The target is an AsmA-like C-terminal domain-containing protein from Bacteroidales.

Target sequence: MEIKYKLQSIAETEFKINYDLDYSGLNRDKLQIQVGHEIKPVMDSDKIVIKAKVTILYEDGWIILATNTILMTFGLSPIKDVITVKGDGTFIAKNHLIIDTFLGAAIGALRGVFMKNLKGSPLENCYIPLIPLESVRPKGK

Starting minibinder sequence: EIYAYATFIMFRGGKMLFKAQVKVYKDGKSEIDIEIINAEGMTEKELKFIISQAEEFIERFKKEQ

Folding the sequences together gives this model.
């Protein structure tokens, strides 16, 4: 009945900056930042895989300036005691703390990696905004 | 039964503008739900970008290995 969890791996799978643009006239207040979080429970392996990705867009979405992706794998044993996937599409955790911990870790890791990658670039100091965890948590009914 | 879940969020000027939540079910069905959060509205290209992210996610979890 004891629930155990750990971070098993973290990997950066993509980072790109578009260097073919003239950044001298960039209006940072007009940057669009798109953040994506993907959650895949792997029930038969007691794992949760979270992919976190950020993309900076410009010109109302016409131009991609940068993208960064990380992949995190968490062990969660026994996963069926924490996550129930119901027919109505609900991820049910008796407490959301474990999932929130994983999501928070992924968001924080991406933010740090992105900041480091952008240092010295034309996009230095473009930070991923704060994201309420309720905005990325699977919505149950 | 959900097989995989994703959330995609668009920010401009530090404000959350809209988000898409995507569910892929074990039977291969999928759902995309888009919520507009800020009154500034979204551009066509921003929306197309979010939709393309959602579609790429869905395609990865269709069962053709």
């Amino acid at each position: 009945m004891e629930i155990k969890y750990k971070l098993q791996s973290i990997a950066e799978t993509e980072f790109k900056i578009n260097y073919d643009l003239d950044y001298s006239g960039l209006n940072r207040d007009k940057l669009q930042i798109q953040v994506g979080h993907e959650i895949k429970p792997v029930m038969d392996s007691d794992k949760i895989v979270i992919k976190a990705k950020v993309t900076i867009l410009y010109e109302d979405g016409w131009i991609i300036l940068a993208t960064n992706t990380i992949l995190m794998t968490f062990g969660l044993s026994p996963i069926k005691d924490v996550i129930t996937v119901k027919g109505d599409g609900t991820f049910i955790a008796k407490n959301h703390l474990i999932i929130d911990t994983f999501l928070g870790a992924a968001i924080g890791a991406l933010r740090g990696v992105f900041m480091k990658n952008l240092k010295g670039s034309p996009l230095e100091n473009c930070y991923i905004p704060l994201i309420p965890l309720e905005s990325v948590r699977p919505k149950g009914k | 039964e959900i097989y995989a879940y994703a959330t995609f969020i668009m920010f401009r000027g530090g404000k959350m503008l809209f988000k898409a939540q995507v569910k892929v079910y074990k039977d291969g069905k999928s759902e995309i739900d888009i919520e507009i959060i800020n009154a500034e509205g979204m551009t066509e290209k921003e929306l197309k970008f979010i939709i393309s992210q959602a579609e790429e996610f869905i395609e990865r979890f269709k069962k053709e290995q």

All structures and binding outcomes here are computer predictions, not measurements.

## Round 1

Would Y3->P/K19->I/K23->H change how the starting binder holds the target? Binder Y3 rests on target K40, K19 hydrogen-bonds to the target's S135 backbone, and K23 grazes target K139.

Prediction: Yes, it binds more strongly and becomes the running best. P3 nestles against target P41, V85 and F91, I19 meets target S135, and H23 meets target T90. Proline's compact ring may suit that nonpolar patch, though no single replacement can take the credit.

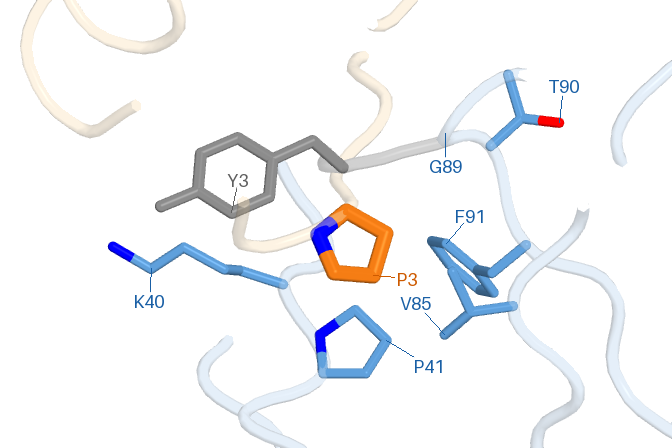
Y3->P near target K40, P41, V85 and F91, with the old side chain gray, the new one orange and target residues blue. Here and below, any dashes link polar atoms that lie close in one sampled model; a bond that most other predictions lack is treated as absent in the text.

## Round 2

Consider E35->R/E56->K. Binder E35 forms a salt bridge with target K139, while E56 lies near the like-charged target E38. Do these charge reversals raise, lower or preserve binding?

Prediction: They lower it sharply. R35 trades the salt bridge for a hydrogen bond to the target's S135 backbone, and K56 finds no steady partner. Losing a charge pair without gaining another may explain the drop.

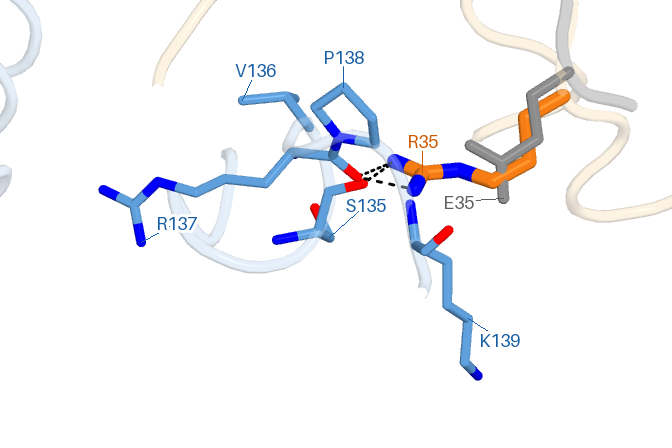
E35->R beside target S135 and K139.

## Round 3

Should I worry about P3->F/G13->N? Binder P3 sits against target P41, V85 and F91, and loop residue G13 brushes target D29 and L31.

Prediction: Yes, binding becomes much weaker. F3 keeps target V85 and F91 but loses P41, while N13 makes only glancing contact. The larger ring may fit poorly, or the loop may need glycine's flexibility.

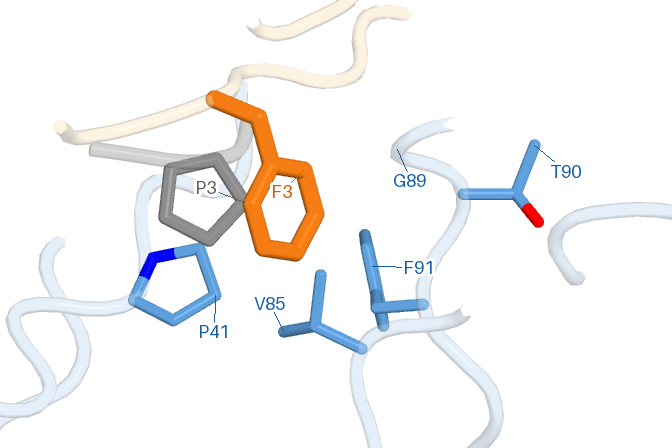
P3->F beside target P41, V85 and F91.

## Round 4

Tell me plainly: does K45->R/E46->Y/R60->L help or harm? On the binder's helix, K45 touches target D60, G61 and W62, E46 hydrogen-bonds to target Q32, and R60 forms a salt bridge with target E38.

Prediction: It harms binding greatly. R45 retains only target W62, Y46 lies against target Q32 and D60 without the hydrogen bond, and L60 has no stable contact. Removing two polar links at once is a plausible cause.

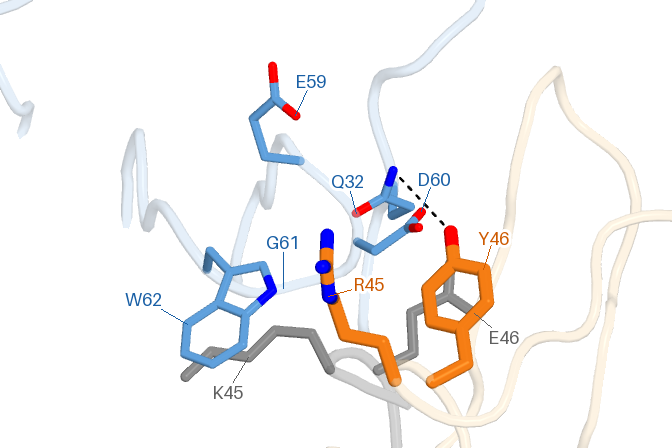
K45->R/E46->Y near target Q32, D60 and W62.

## Round 5

Would F8->N/K26->N/E35->D bind differently from the running best? Binder F8 skims target Q34 to G36, K26 hydrogen-bonds to the backbone of target G87 and D88, and E35 pairs with target K139.

Prediction: Yes, far more weakly. N8 gains a hydrogen bond to target Q34 and D35 keeps the salt bridge, but N26 holds only target D88, letting go of G87 and G89. That looser grip, or the missing aromatic ring at position 8, could be responsible.

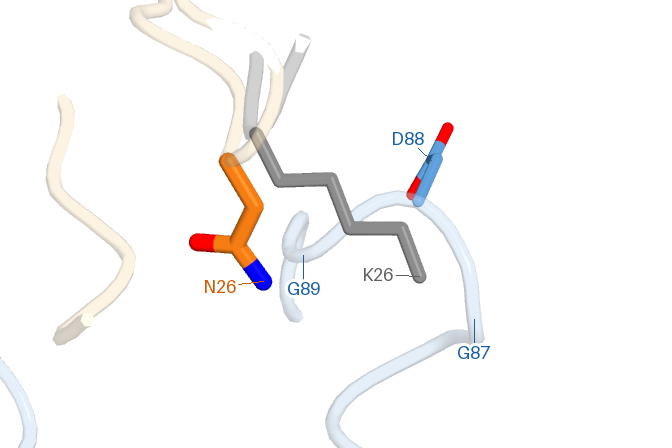
K26->N beside target G87, D88 and G89.

## Round 6

Consider P3->Y/E46->D. Binder P3 occupies the patch around target V85, and E46 hydrogen-bonds to target Q32. Does binding rise, fall or hold?

Prediction: It falls steeply. Y3 contacts target G89, T90 and F91, leaving P41 and V85, and the shorter D46 scarcely reaches target Q32. Either loss could matter, and the result again hints that position 3 favors proline over an aromatic ring.

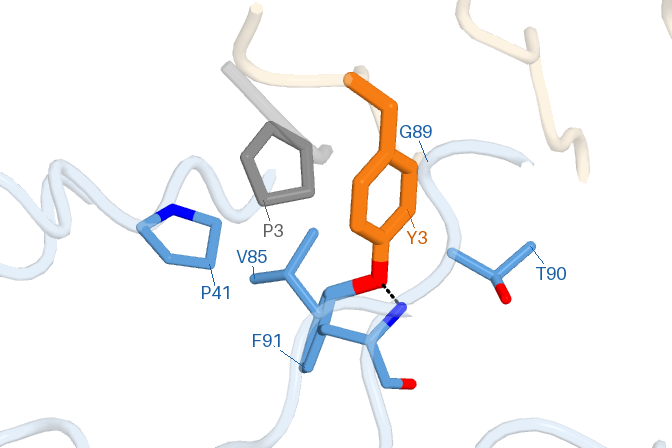
P3->Y among target P41, V85, G89, T90 and F91.

## Round 7

Is K45->G/E46->I/F57->I cause for concern? Binder K45 lies along target D60 to W62, E46 bonds to target Q32, and F57 leans on target E38.

Prediction: Yes, binding weakens. The G45 backbone hydrogen-bonds to target W62, I46 touches target D60 instead of Q32, and I57 loses steady contact. Binder M10 and F11 also shed contacts, suggesting that changes in the helix can unsettle the first strand.

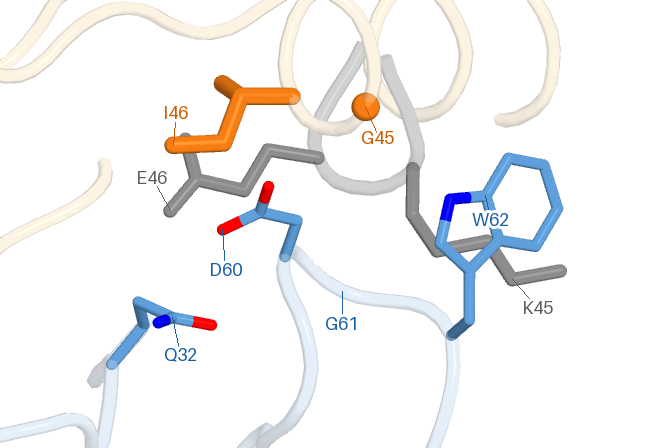
K45->G/E46->I near target Q32, D60 and W62.

## Round 8

Put simply, does E35->D/F49->V help or harm? Binder E35 pairs with target K139, and F49 covers target Q34, T55 and L57.

Prediction: It harms binding badly. D35 preserves the salt bridge, but V49 leaves those three residues and touches only target G61. Valine is probably too small to cover this face of the target's sheet, although a cost from D35 cannot be excluded.

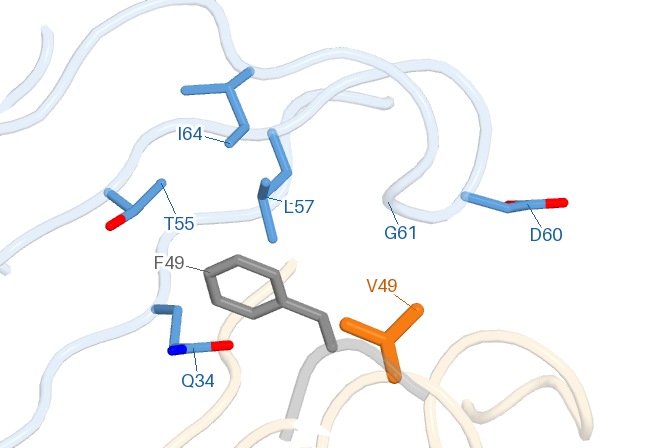
F49->V near target Q34, T55, L57 and G61.

## Round 9

Would T7->S/K45->N make any difference to binding? Binder T7 pairs its backbone with target H37 and presses against both H37 and V136, while K45 touches target D60, G61 and W62.

Prediction: Yes, binding strengthens, and this becomes the running best. S7 keeps only the backbone pairing, and N45 stays on target G61 and W62. Nearby, binder A6 gains contact with target E38, and binder F8 with target G36. The smaller serine may let the strands settle together, but the two replacements' effects cannot be separated.

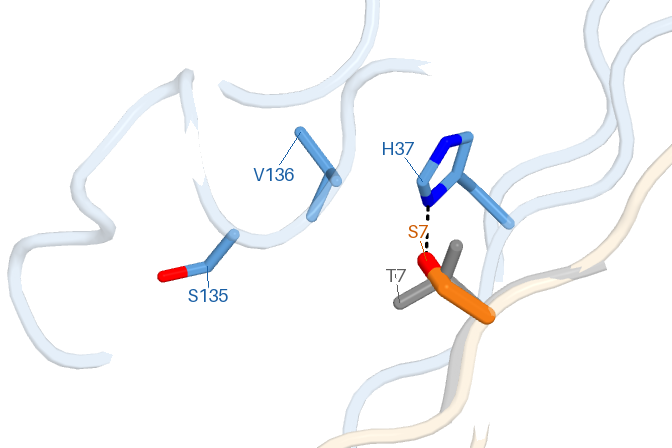
T7->S beside target H37, S135 and V136.

## Round 10

Consider Y25->S/N45->R. Binder Y25 lies on target D88 and T90, and N45 on target G61 and W62. Is binding raised, lowered or preserved?

Prediction: It is lowered. S25 touches only target G89, while R45 adds target D60. Binder P3 also slips off target P41 and V85, so the tyrosine ring may help brace that end of the interface.

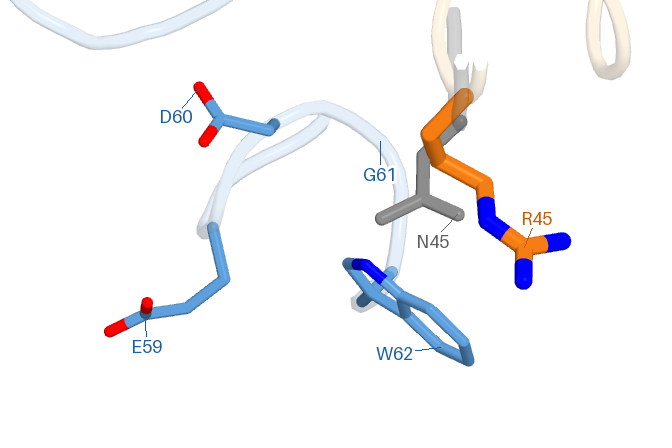
N45->R beside target D60, G61 and W62.

## Round 11

Need I worry about E40->D/N45->R? Binder E40 sits in a loop with no lasting target contact, and N45 touches target G61 and W62.

Prediction: No, binding seems about the same, and the running best stands. D40 also stays clear of the target, and R45 meets target D60 and W62. Arginine appears tolerable here, which points to Y25->S as the likelier problem in round 10.

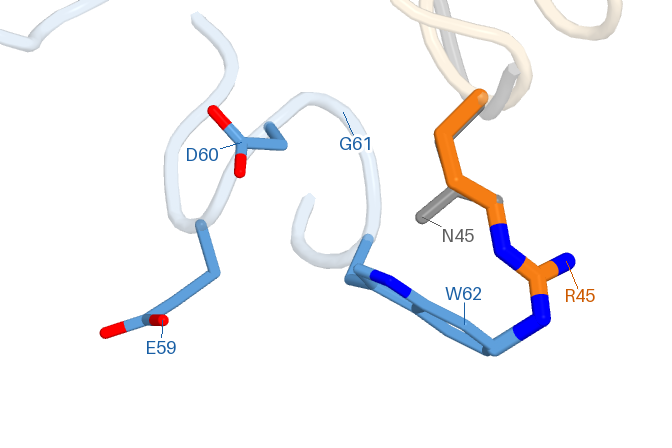
N45->R alongside target E59 to W62.

## Round 12

Tell me directly: does S7->T/N45->D/R60->P help or harm? Binder S7 pairs with the target's H37 backbone, N45 meets target G61 and W62, and R60 forms a salt bridge with target E38.

Prediction: It harms binding severely. T7 regains its packing against target H37 and V136, but D45 and P60 have no steady partners. Aspartate may be repelled by the acidic target E59 and D60, while proline removes the salt bridge and probably distorts the helix.

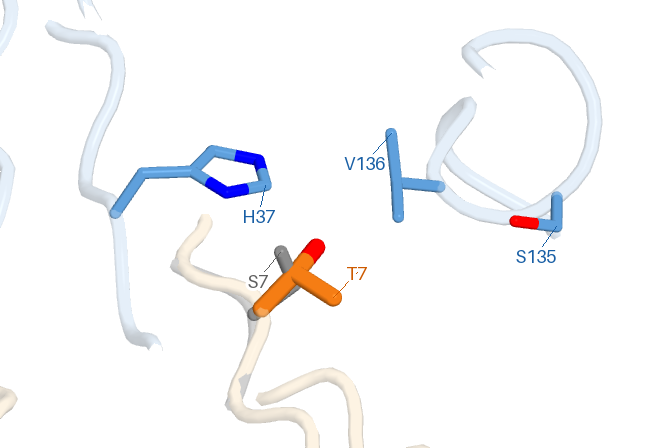
S7->T near target H37 and V136.

## Round 13

Would I2->F/Y5->F/F8->M bind differently from the running best? Binder I2 grazes target K40 and P41, Y5 sits against target F91, R137 and P138, and F8 lies over target G36.

Prediction: Yes, more weakly. F2 settles on target K40, F5 keeps its backbone bond to target I39 but loses R137, and M8 shifts to target Q34. The tyrosine hydroxyl may matter, as may having a flat ring over the space that glycine leaves open.

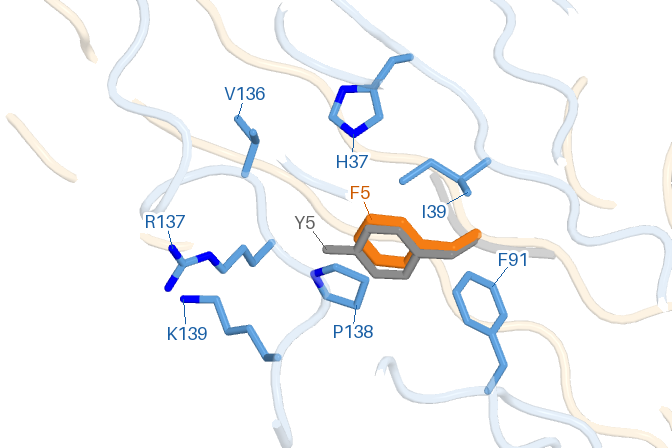
Y5->F among target I39, F91, R137 and P138.

## Round 14

Consider F49->Y/Q53->E. Binder F49 spans target Q34, T55, L57 and I64, while Q53 only brushes target Q34 and K53. Does binding rise, fall or hold?

Prediction: It holds, and neither replacement is kept. Y49 retains only target Q34 and L57, and E53 forms a salt bridge with target K53. The new charge pair may offset the reduced packing, or both effects may be small.

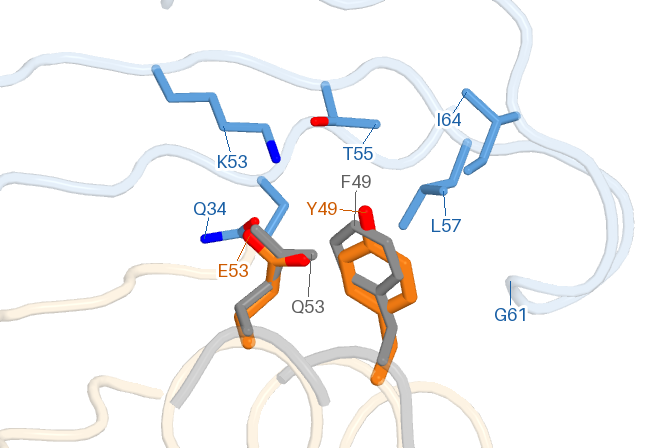
F49->Y/Q53->E near target Q34, K53, T55, L57 and I64.

## Round 15

Should N45->R/Q53->E concern me? Binder N45 rests on target G61 and W62, and Q53 just reaches target Q34 and K53.

Prediction: No, it seems to leave binding alone, so the running best stays. R45 keeps both contacts and hydrogen-bonds to the target's G61 backbone, and E53 again pairs with target K53. These polar links may only repay the cost of displacing water.

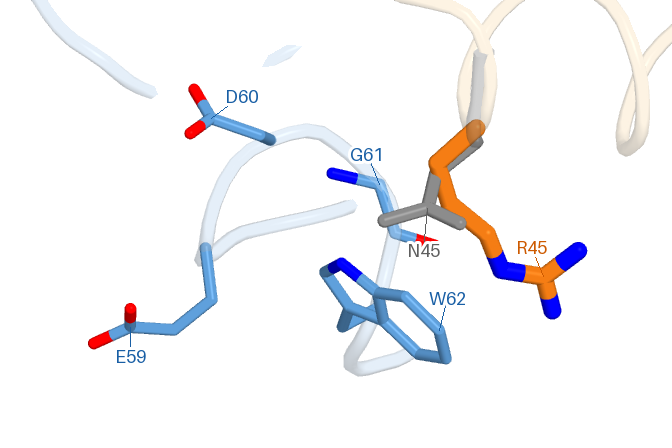
N45->R next to target G61 and W62.

## Round 16

In plain terms, does M10->G/N45->K help or harm? Binder M10 lies across target Q32, Q34 and L57, and N45 touches target G61 and W62.

Prediction: It harms binding greatly. G10 hardly meets the target, K45 holds only target W62, and binder A6, F8 and F11 lose contacts despite gains elsewhere. Since an earlier running best carries K45, glycine is the likelier cause: it removes a nonpolar side chain and tends to destabilize strands.

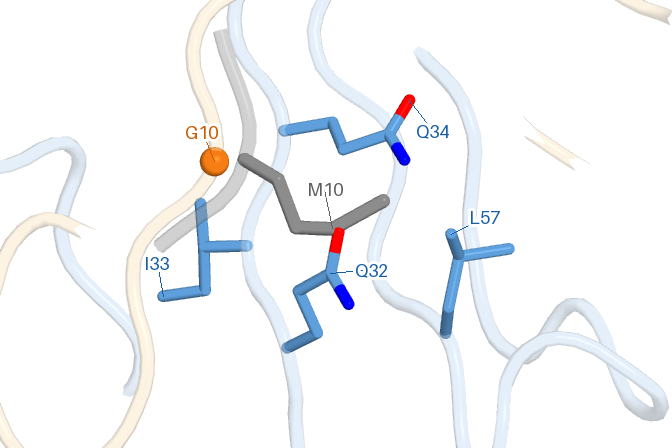
M10->G near target Q32, I33, Q34 and L57.

## Round 17

Would N45->R/F61->I alter binding? Binder N45 contacts target G61 and W62, whereas F61 has no steady partner on the target.

Prediction: No, it is essentially unchanged, and the running best remains. R45 touches only target W62, and I61 grazes target K40. Position 61 seems too peripheral for this replacement to matter much.

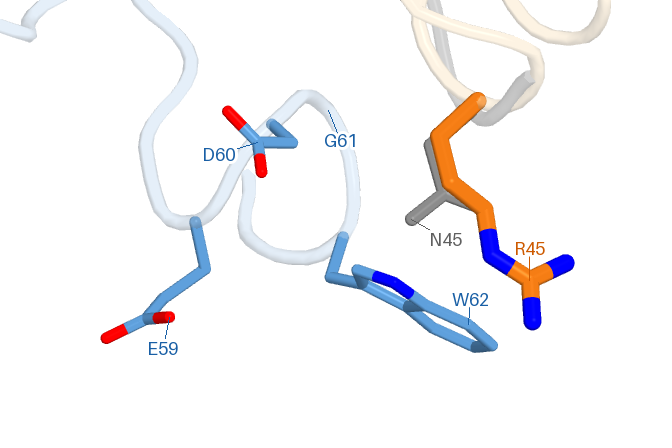
N45->R with target E59, D60, G61 and W62.

## Round 18

Consider Q53->E/F61->I. Binder Q53 lightly touches target Q34 and K53, and F61 makes no lasting contact. Does the pair raise, lower or preserve binding?

Prediction: It preserves binding and is not carried forward. E53 forms its salt bridge with target K53, and I61 skims target K40. That bridge now appears in three combinations without a clear gain, suggesting that it adds little.

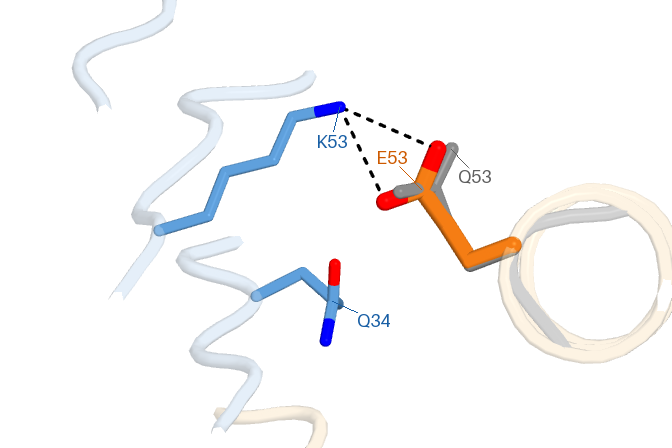
Q53->E beside target Q34 and K53.

## Round 19

Is there reason to worry about F49->H/Q53->M? Binder F49 covers target Q34, T55, L57 and I64, and Q53 makes slight contact with target Q34 and K53.

Prediction: Yes, binding drops sharply. H49 loses target T55 and I64, while M53 lies against target Q34 and K53. Tyrosine loses the same contacts in round 14 without a drop, so the contacts alone do not explain this. Histidine's smaller, more polar ring may matter, as may the different residue at position 53.

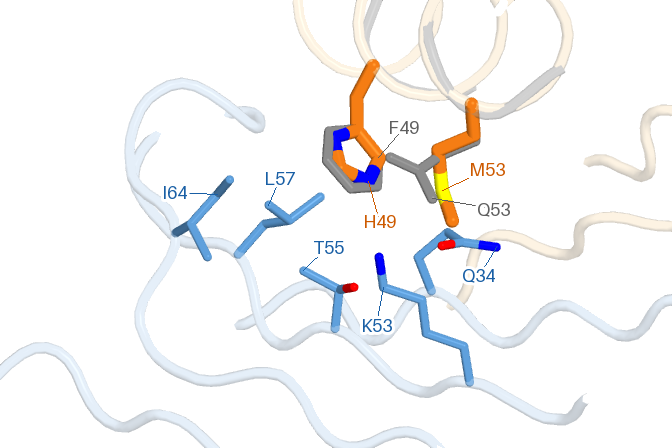
F49->H/Q53->M near target Q34, K53, T55, L57 and I64.

## Which design comes out best?

The round 9 design does. It carries Y3->P/T7->S/K19->I/K23->H/K45->N and is predicted to bind far better than the start, with a confidently modelled interface.

Final sequence: EIPAYASFIMFRGGKMLFIAQVHVYKDGKSEIDIEIINAEGMTENELKFIISQAEEFIERFKKEQ

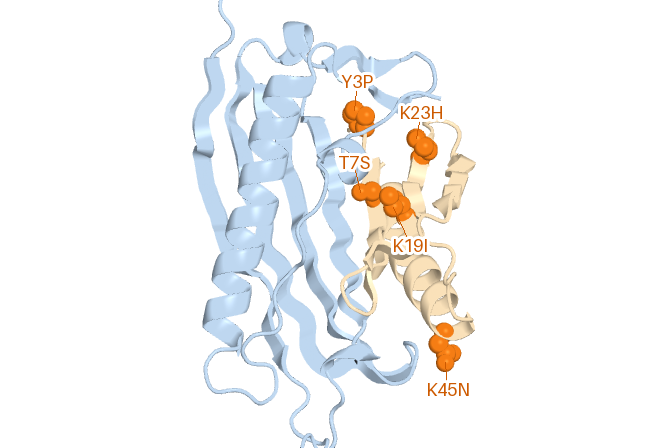
The whole final complex, with the target pale blue, the binder pale orange and side chains that differ from the start shown as orange spheres.

## What does this target want from a binder?

The predictions favor a binder strand that extends the target's sheet, with binder Y5, S7, I9 and F11 pairing backbones with target I39, H37, V35 and I33. Along it, they favor tyrosine at position 5, a small residue at 7, and substantial nonpolar side chains at 8 and 10.

At one end, the preferred design sets a compact P3 against target P41, V85 and F91, while binder Y25 and K26 grip target G87 to T90. Its helix offers a large aromatic ring at position 49 over target Q34 and L57, a glutamate at 46 to reach target Q32, and an arginine at 60 for target E38. Binder position 45 accepts asparagine or arginine, and an added salt bridge from position 53 brings no clear predicted benefit.

The predictions argue against aromatic rings at binder position 3, glycine at 10, serine at 25, a positive charge at 35, an acid at 45, smaller side chains at 49 and proline in the helix. Each of these is tried alongside other replacements, so the individual preferences remain inferences.